Side-chain replacements in an antibody Fv directed at a Spo0A homolog

The target is a homolog of stage 0 sporulation protein A (Spo0A) from Natranaerobius, possibly a single domain of the full protein. Its site comprises a helix and the neighbouring loops and strand, and mixes nonpolar and charged residues.

Target sequence: MKGRILVVDDQAGIRMLIKEVLELESHQVETVSTGEDFFNLLKQDDYDFMIVDLLLPGYAGSELLTELNKYASLSKAMVISGIGCPETREKVKKQGVADYMEKPFDLQTLKEKVQRSLEQITA

Starting heavy and light variable domains: VH: EVQLVESGGGLVQPGGSLRLSCAASGFTYSDYMSHWVRQAPGKGLEWVASIFTELGRTSYADSVKGRFTISADTSKNTAYLQMNSLRAEDTAVYYCARDDFYNSDTRDTLYWGQGTLVTVSS VL: DIQMTQSPSSLSASVGDRVTITCRASQSVYYGVAWYQQKPGKAPKLLIYSNSSLQSGVPSRFSGSRSGTDFTLTISSLQPEDFATYYCQQESDLKWTFGQGTKVEIK

Backbone model:
Amino acid sequence: MKGRILVVDDQAGIRMLIKEVLELESHQVETVSTGEDFFNLLKQDDYDFMIVDLLLPGYAGSELLTELNKYASLSKAMVISGIGCPETREKVKKQGVADYMEKPFDLQTLKEKVQRSLEQITA
Amino acid sequence: EVQLVESGGGLVQPGGSLRLSCAASGFTYSDYMSHWVRQAPGKGLEWVASIFTELGRTSYADSVKGRFTISADTSKNTAYLQMNSLRAEDTAVYYCARDDFYNSDTRDTLYWGQGTLVTVSS
Amino acid sequence: DIQMTQSPSSLSASVGDRVTITCRASQSVYYGVAWYQQKPGKAPKLLIYSNSSLQSGVPSRFSGSRSGTDFTLTISSLQPEDFATYYCQQESDLKWTFGQGTKVEIK
């Protein structure tokens, strides 16, 4: 299943990696670097899935997910987190995100998690 | 301690070639972006080339396309700029920059070297 | 390609002055703008990334903002160590574009 995906991460390398890999899988991928641009797009467009960096400038961890939940179901989001954040994993599971992925990540794992999450949304 | 050290600069005649190196140390990840930026004497910053090692993608400024080649040897943790058909207007200090974008321990992932001087003169 | 038009090209100011430097992008920029400080003989130093995020160790008198395709660096109270040249920079498709630079000189 192919989807329209919005990605927010302040690191250009992460945005480029995710966009190129998922576009090879025929997804439509838009990337932004700031929370402002991310939420502006969510207010104006529908996306099938979102990939969200929790280390985004201007947000502290769970604040980003709380804000996101005002605009979209967290079941349509995968969280990317930094190394060594077990509390973050527990929190995102309890908040109902579709999945999480730690940096650094394997490209095959990225593809599989996105595909699985999209299948669950449409089921 | 993370460091970037450029080398390979020097004096060369027009039409000549040089290879610049950007040796990195103290970095954990082999997948990164590397950039070359130059500055002619008394002038502003000019981007030259970039490489994304994971995807094997390269990009060049129009002023150097076809003459310069950026590459990386991840086993040596070193990026290169091969400069051919050099012209007087290529005279500049050449800086390398590296984005270690997998380093999630800090938000400071971009590092700069101190530059190497290239002089193209008859 | 996206062009970054930076103004002014130079300015003179006194310690304590508020200084504003502007960059205009020739088209929409989705990845944000960075601002650099450069002193003679030194590599550029990143001050601001993603339009308004302050780099670690950079004093809070530096701030950045965006309005449409106009990007602004502000120094709220100029200090002696702030006399330098400033550059804006954007990235698109693995290409960097710098503004022409703004030299901030002591009056």

All structures and binding outcomes here are computed predictions, and none has been measured experimentally. Numbering is sequential along each chain. Antibody residues are marked heavy or light, and all others belong to the target. Each trial is compared with the baseline, the best design so far.

Trial 1. Heavy M33F and heavy T109S together make the modelled interaction much weaker, and no reliable pose emerges. In the baseline, heavy Met33 in CDR-H1 lies against Ala12 and Gly13, while heavy Thr109 in CDR-H3 grazes Gln11. A rigid ring may fit poorly so near the helix backbone, although neither replacement is tested alone.

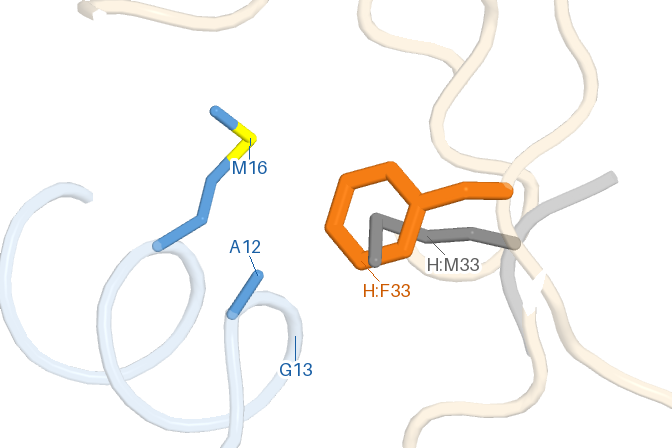
Heavy M33F beside Ala12, Gly13 and Met16, with the old side chain gray, the new one orange and target residues blue, as in all close-ups. Only one of the repeated predictions is pictured each time, with dashes for its possible hydrogen bonds; the text counts only contacts that most of the models share.

Trial 2. With heavy Y102H in CDR-H3, the modelled interface improves, and this becomes the baseline. The tyrosine rests on Ile14, Pro104 and Phe105, whereas the histidine only brushes Leu17 and Pro104. Light Tyr49 gains contact with Asp10, but the contacts do not readily explain the improvement.

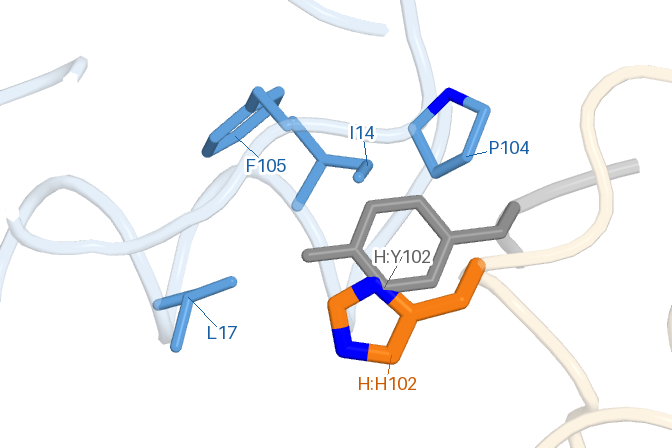
Heavy Y102H with Ile14, Leu17, Pro104 and Phe105.

Trial 3. The predicted effect of heavy F52W with heavy E54K, both in CDR-H2, is strongly negative, leaving no dependable pose. Heavy Phe52 covers Gly13, Met16 and Leu17 in the baseline, and heavy Glu54 also meets Leu17. Either the added bulk or the reversed charge could be responsible.

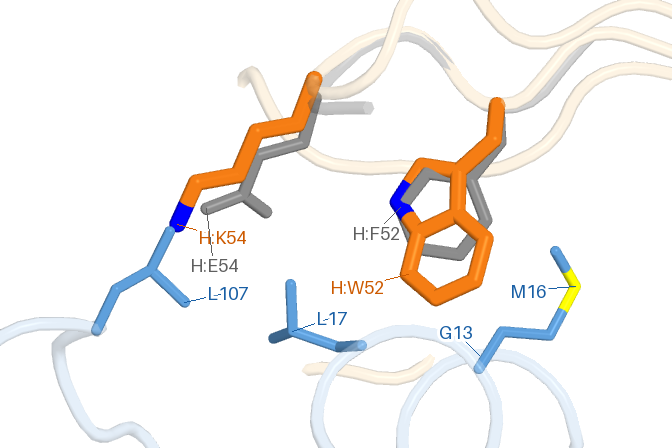
Heavy F52W and E54K laid onto the earlier pose, near Gly13, Met16, Leu17 and Leu107.

Trial 4. Heavy S104T in CDR-H3 weakens the modelled interaction. Threonine keeps the serine's contact with Lys103 and adds Gly82, but light Tyr31 loses its hydrogen bond to Thr31, and light Ser53 leaves Pro57. The extra methyl group may shift how the whole Fv sits.

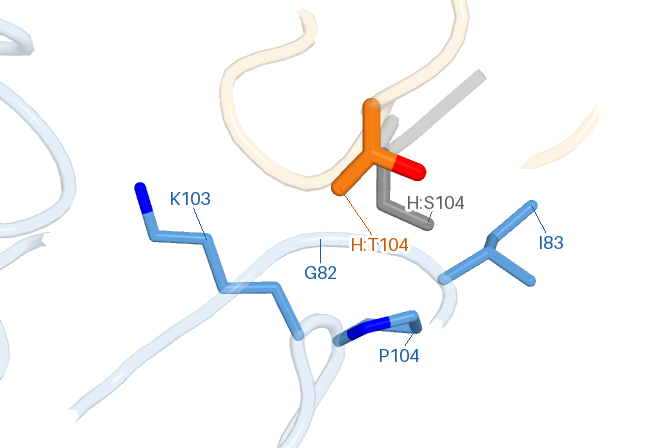
Heavy S104T with Gly82, Ile83, Lys103 and Pro104.

Trial 5. When heavy L55Y accompanies light Y31K, the modelled interface deteriorates sharply and cannot be placed with confidence. Heavy Leu55 in CDR-H2 ordinarily contacts Leu17 and Glu20. Light Tyr31 in CDR-L1 lies against Arg15 and hydrogen-bonds to Thr31 and, through its backbone, Ser33. Lysine might be repelled by Arg15, or the new tyrosine might crowd the helix.

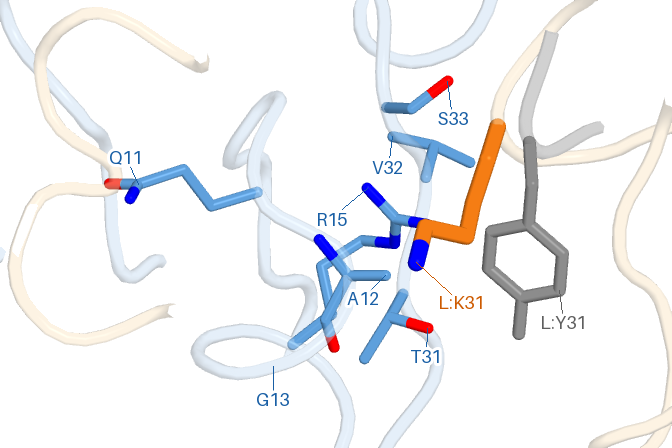
Light Y31K laid onto the earlier pose, near Arg15, Thr31, Val32 and Ser33.

Trial 6. Heavy L55I and light L94I have a large negative predicted effect, with no trustworthy pose. The heavy leucine meets Leu17 and Glu20, and the light one, in CDR-L3, meets Met16. Isoleucine is similarly nonpolar but branches nearer the backbone, so shape probably matters at one or both positions.

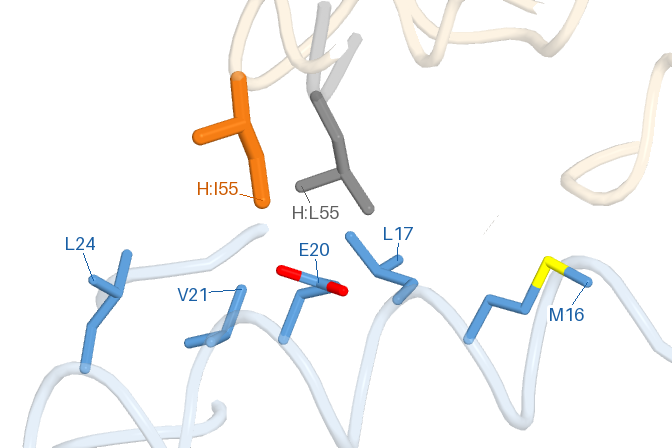
Heavy L55I with Met16, Leu17, Glu20, Val21 and Leu24.

Trial 7. After light D93G in CDR-L3, the modelled interaction is far weaker. The aspartate has no consistent target contact, and the glycine only skims Met16, so contacts do not account for the loss. Glycine may loosen the loop carrying light Leu94.

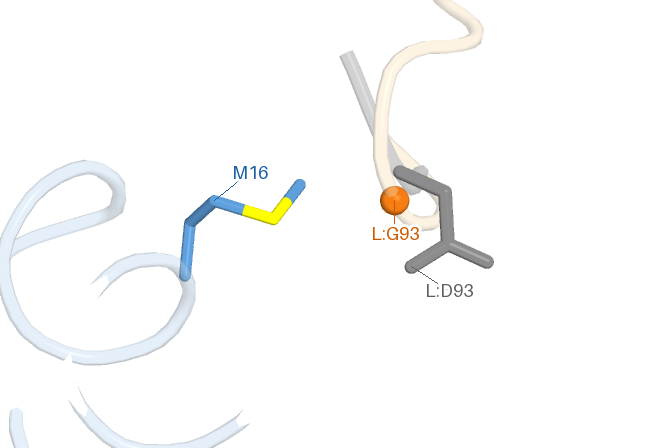
Light D93G near Met16.

Trial 8. Combining heavy Y29W with heavy S104D makes the modelled interface deteriorate severely, and the pose becomes uncertain. Heavy Tyr29 in CDR-H1 has only marginal contact with Pro104, and heavy Ser104 touches Lys103. An aspartate might pair with that lysine, but acidic Asp9, Asp10 and Asp53 lie nearby. Repulsion is plausible, though the tryptophan may also contribute.

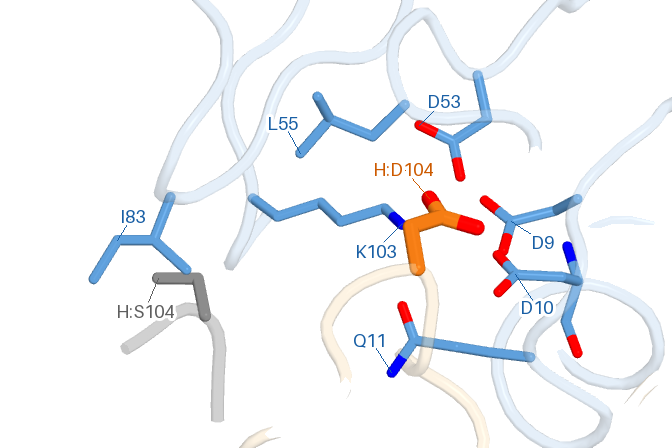
Heavy S104D laid onto the earlier pose, near Asp9, Asp10, Asp53 and Lys103.

Trial 9. For heavy F101T with heavy R107Q, both in CDR-H3, the predicted effect is markedly negative, and no credible pose remains. Heavy Phe101 covers Gly13 and Ile14 and makes a backbone hydrogen bond to Gln11. Heavy Arg107 forms a salt bridge with Asp10 and a hydrogen bond to the Leu55 backbone. Ring and charge disappear together, so their contributions cannot be separated.

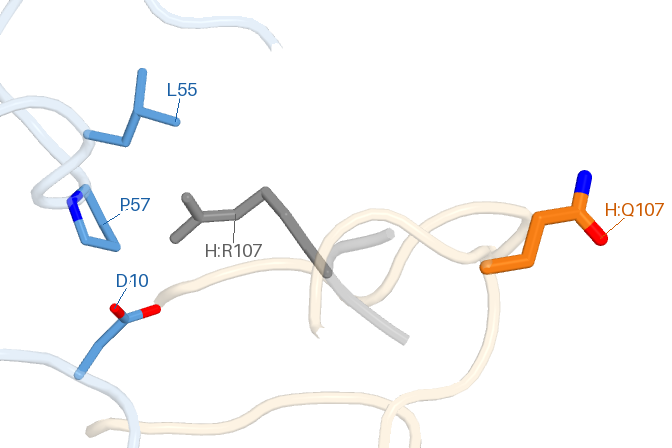
Heavy R107Q laid onto the earlier pose, near Asp10, Leu55 and Pro57.

Trial 10. Heavy Y29Q and light Y30F leave the modelled interaction essentially unchanged, and the baseline stands. Heavy position 29 gives up its faint contact with Pro104. Light position 30 in CDR-L1 trades a backbone hydrogen bond with Ser33 for glancing contacts with Val32, Ser33 and Asp37. Heavy His102 gains Ile14 while light Tyr49 loses Asp10, and these shifts may cancel.

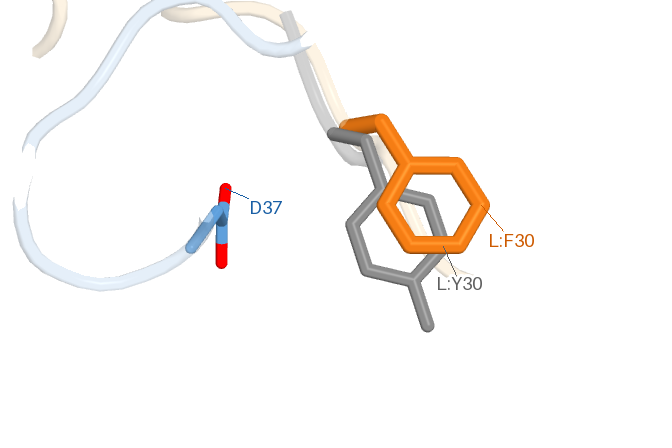
Light Y30F beside Asp37.

Trial 11. The modelled interface deteriorates greatly with heavy M33F and heavy N103D, giving no reliable pose. Heavy Met33 now sits loosely against Ala12 and Gly13, and heavy Asn103 in CDR-H3 has no lasting contact. Two large losses share M33F, which casts suspicion on the ring without isolating it.

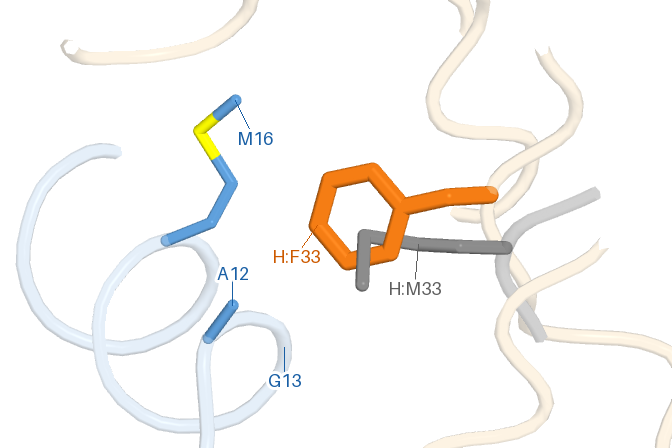
Heavy M33F with Ala12, Gly13 and Met16.

Trial 12. Heavy H102W and light Y31S strengthen the modelled interaction, and both enter the baseline. Where histidine grazes Leu17 and Pro104, tryptophan lies across Ile14, Leu17, Lys103, Pro104 and Phe105. The light serine gives up the tyrosine's contacts with Thr31 but makes backbone hydrogen bonds to Arg15 and Ser33. The indole appears to suit this largely nonpolar patch, though the gain belongs to the pair and, given trial 2, is unlikely to reflect size alone.

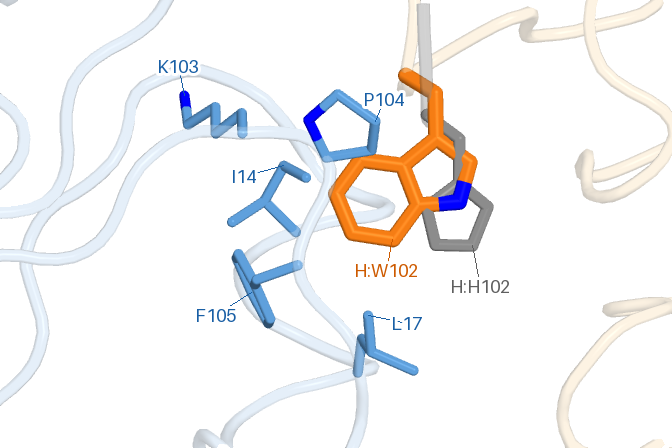
Heavy H102W with Ile14, Leu17, Lys103, Pro104 and Phe105.

Trial 13. The predicted effect of heavy S104P with light S50Q is negative. Proline touches Ile83 but cannot donate the serine's hydrogen bond to that residue's backbone. In CDR-L2, glutamine fills out faint contacts with Asp10, Ser33 and Thr34, hydrogen-bonding to the first two. Heavy Leu55 gains Met16, but light Tyr30, Ser31 and Ser53 lose contacts with Leu41, Arg15 and Pro57, respectively, which may outweigh the gains.

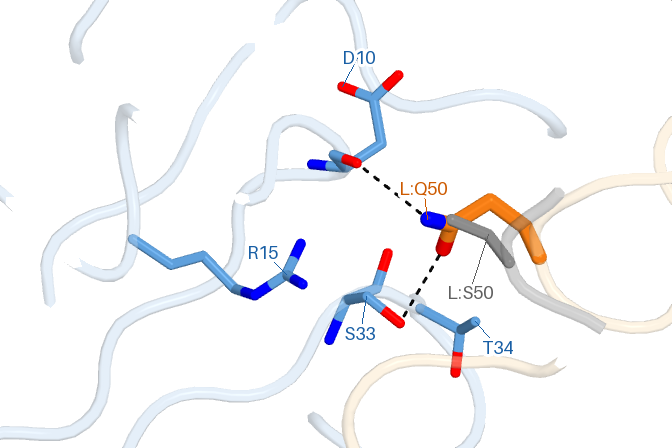
Light S50Q with Asp10, Arg15, Ser33 and Thr34.

Trial 14. With heavy F52L and heavy D99E, the predicted effect is neutral, and neither is kept. Leucine retains Met16 and Leu17 but gives up Gly13. In CDR-H3, the aspartate's slight contact with Gly13 becomes a glutamate hydrogen bond to the Ala12 backbone. Heavy Glu54 and Phe101 reach Leu17, perhaps compensating for the missing ring.

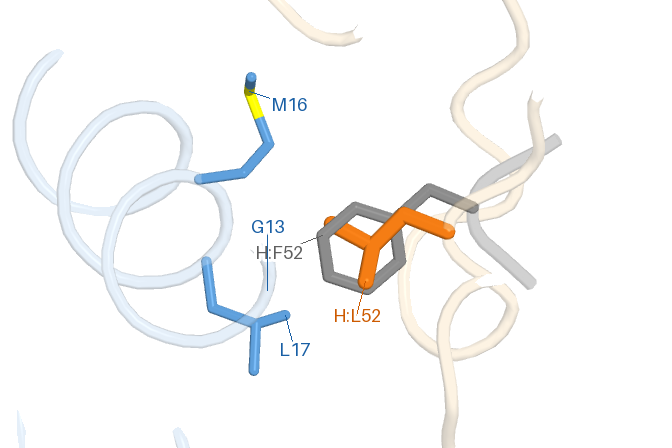
Heavy F52L with Gly13, Met16 and Leu17.

Trial 15. Under light L94E, the modelled interaction gets weaker. Nonpolar contact with Met16 gives way to a carboxylate close to Glu20, where like charges probably repel. Heavy Met33 picks up Met16, but heavy Leu55 loses Leu17.

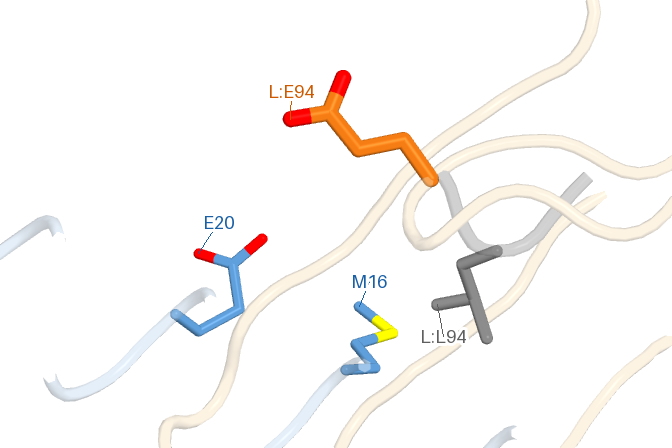
Light L94E with Met16 and Glu20.

Trial 16. Pairing heavy F52L with heavy E54I improves the modelled interface, giving a new baseline. Of the phenylalanine's partners, leucine keeps only Leu17, while isoleucine takes over the glutamate's contact with Leu107. Heavy Leu55 gains Val21, heavy Phe101 gains Leu17, and heavy Asp99 hydrogen-bonds to the Gly13 backbone. Comparison with trial 14 suggests that a nonpolar partner for Leu107 helps, although position 99 also differs between those variants.

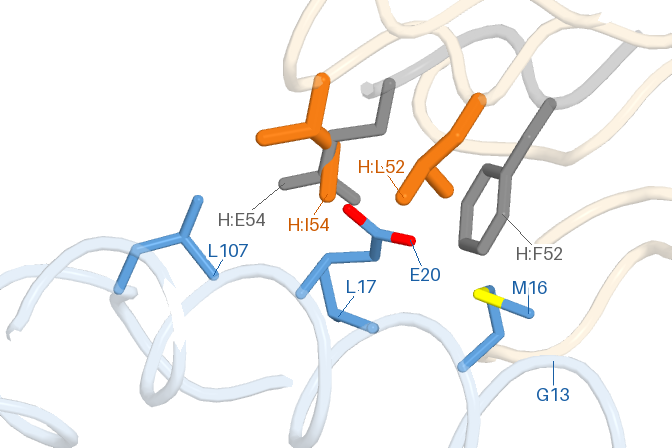
Heavy F52L and E54I with Gly13, Met16, Leu17, Glu20 and Leu107.

Trial 17. Heavy D99P makes the modelled interaction much weaker. The hydrogen bond to the Gly13 backbone disappears, and proline finds no stable contact. Heavy Tyr29 gains Pro104, and heavy Asp108 gains Gln11 and Ala12, without making up the loss. Both the missing carboxylate and a constrained CDR-H3 backbone may contribute.

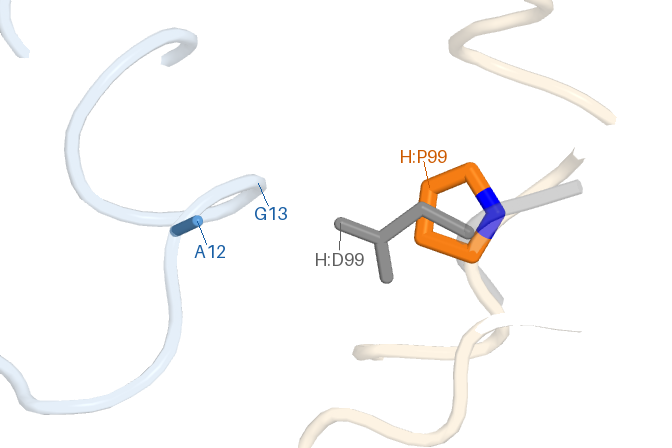
Heavy D99P near Ala12 and Gly13.

The best design is that of trial 16, which differs from the start by heavy F52L, E54I and Y102W and light Y31S. Its interface is modelled with confidence, and its predicted binding is far stronger than that of the start.

Final sequences: VH: EVQLVESGGGLVQPGGSLRLSCAASGFTYSDYMSHWVRQAPGKGLEWVASILTILGRTSYADSVKGRFTISADTSKNTAYLQMNSLRAEDTAVYYCARDDFWNSDTRDTLYWGQGTLVTVSS VL: DIQMTQSPSSLSASVGDRVTITCRASQSVYSGVAWYQQKPGKAPKLLIYSNSSLQSGVPSRFSGSRSGTDFTLTISSLQPEDFATYYCQQESDLKWTFGQGTKVEIK

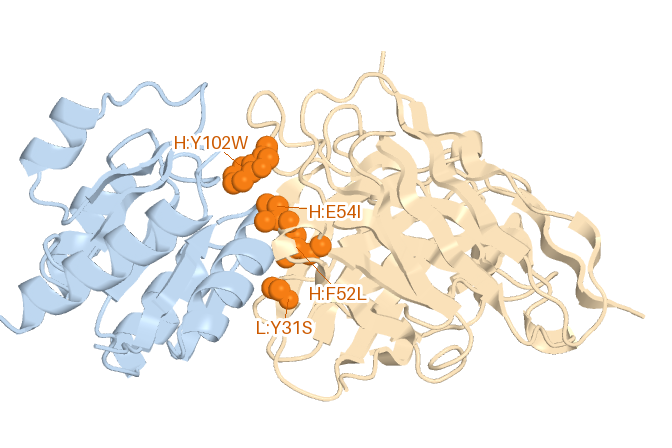
The final complex, with the target pale blue, the antibody pale orange and side chains differing from the start as orange spheres.

The predictions favor nonpolar coverage of the helix and the adjoining patch around Pro104. Heavy Phe101 and Trp102 supply aromatic surface over Ile14 and Leu17, with the tryptophan extending to Phe105. Aliphatic heavy Leu52, Ile54 and Leu55 meet Leu17, Leu107 and Val21, while heavy Met33 and light Leu94 cover Met16. Around this core, heavy Arg57, heavy Arg107 and light Arg66 pair with Glu20, Asp10 and Asp37, respectively. Heavy Asp99 hydrogen-bonds to the Gly13 backbone, and light Tyr30 and Ser31 make backbone bonds to Ser33 and Arg15.

Single replacements argue against an acid at light 94, glycine at light 93, proline at heavy 99 and threonine at heavy 104, where no alternative tried improves on serine. Paired replacements suggest, less firmly, avoiding larger rings at heavy 33, 52 and 55, and keeping the ring at heavy 101 and the positive charge at heavy 107.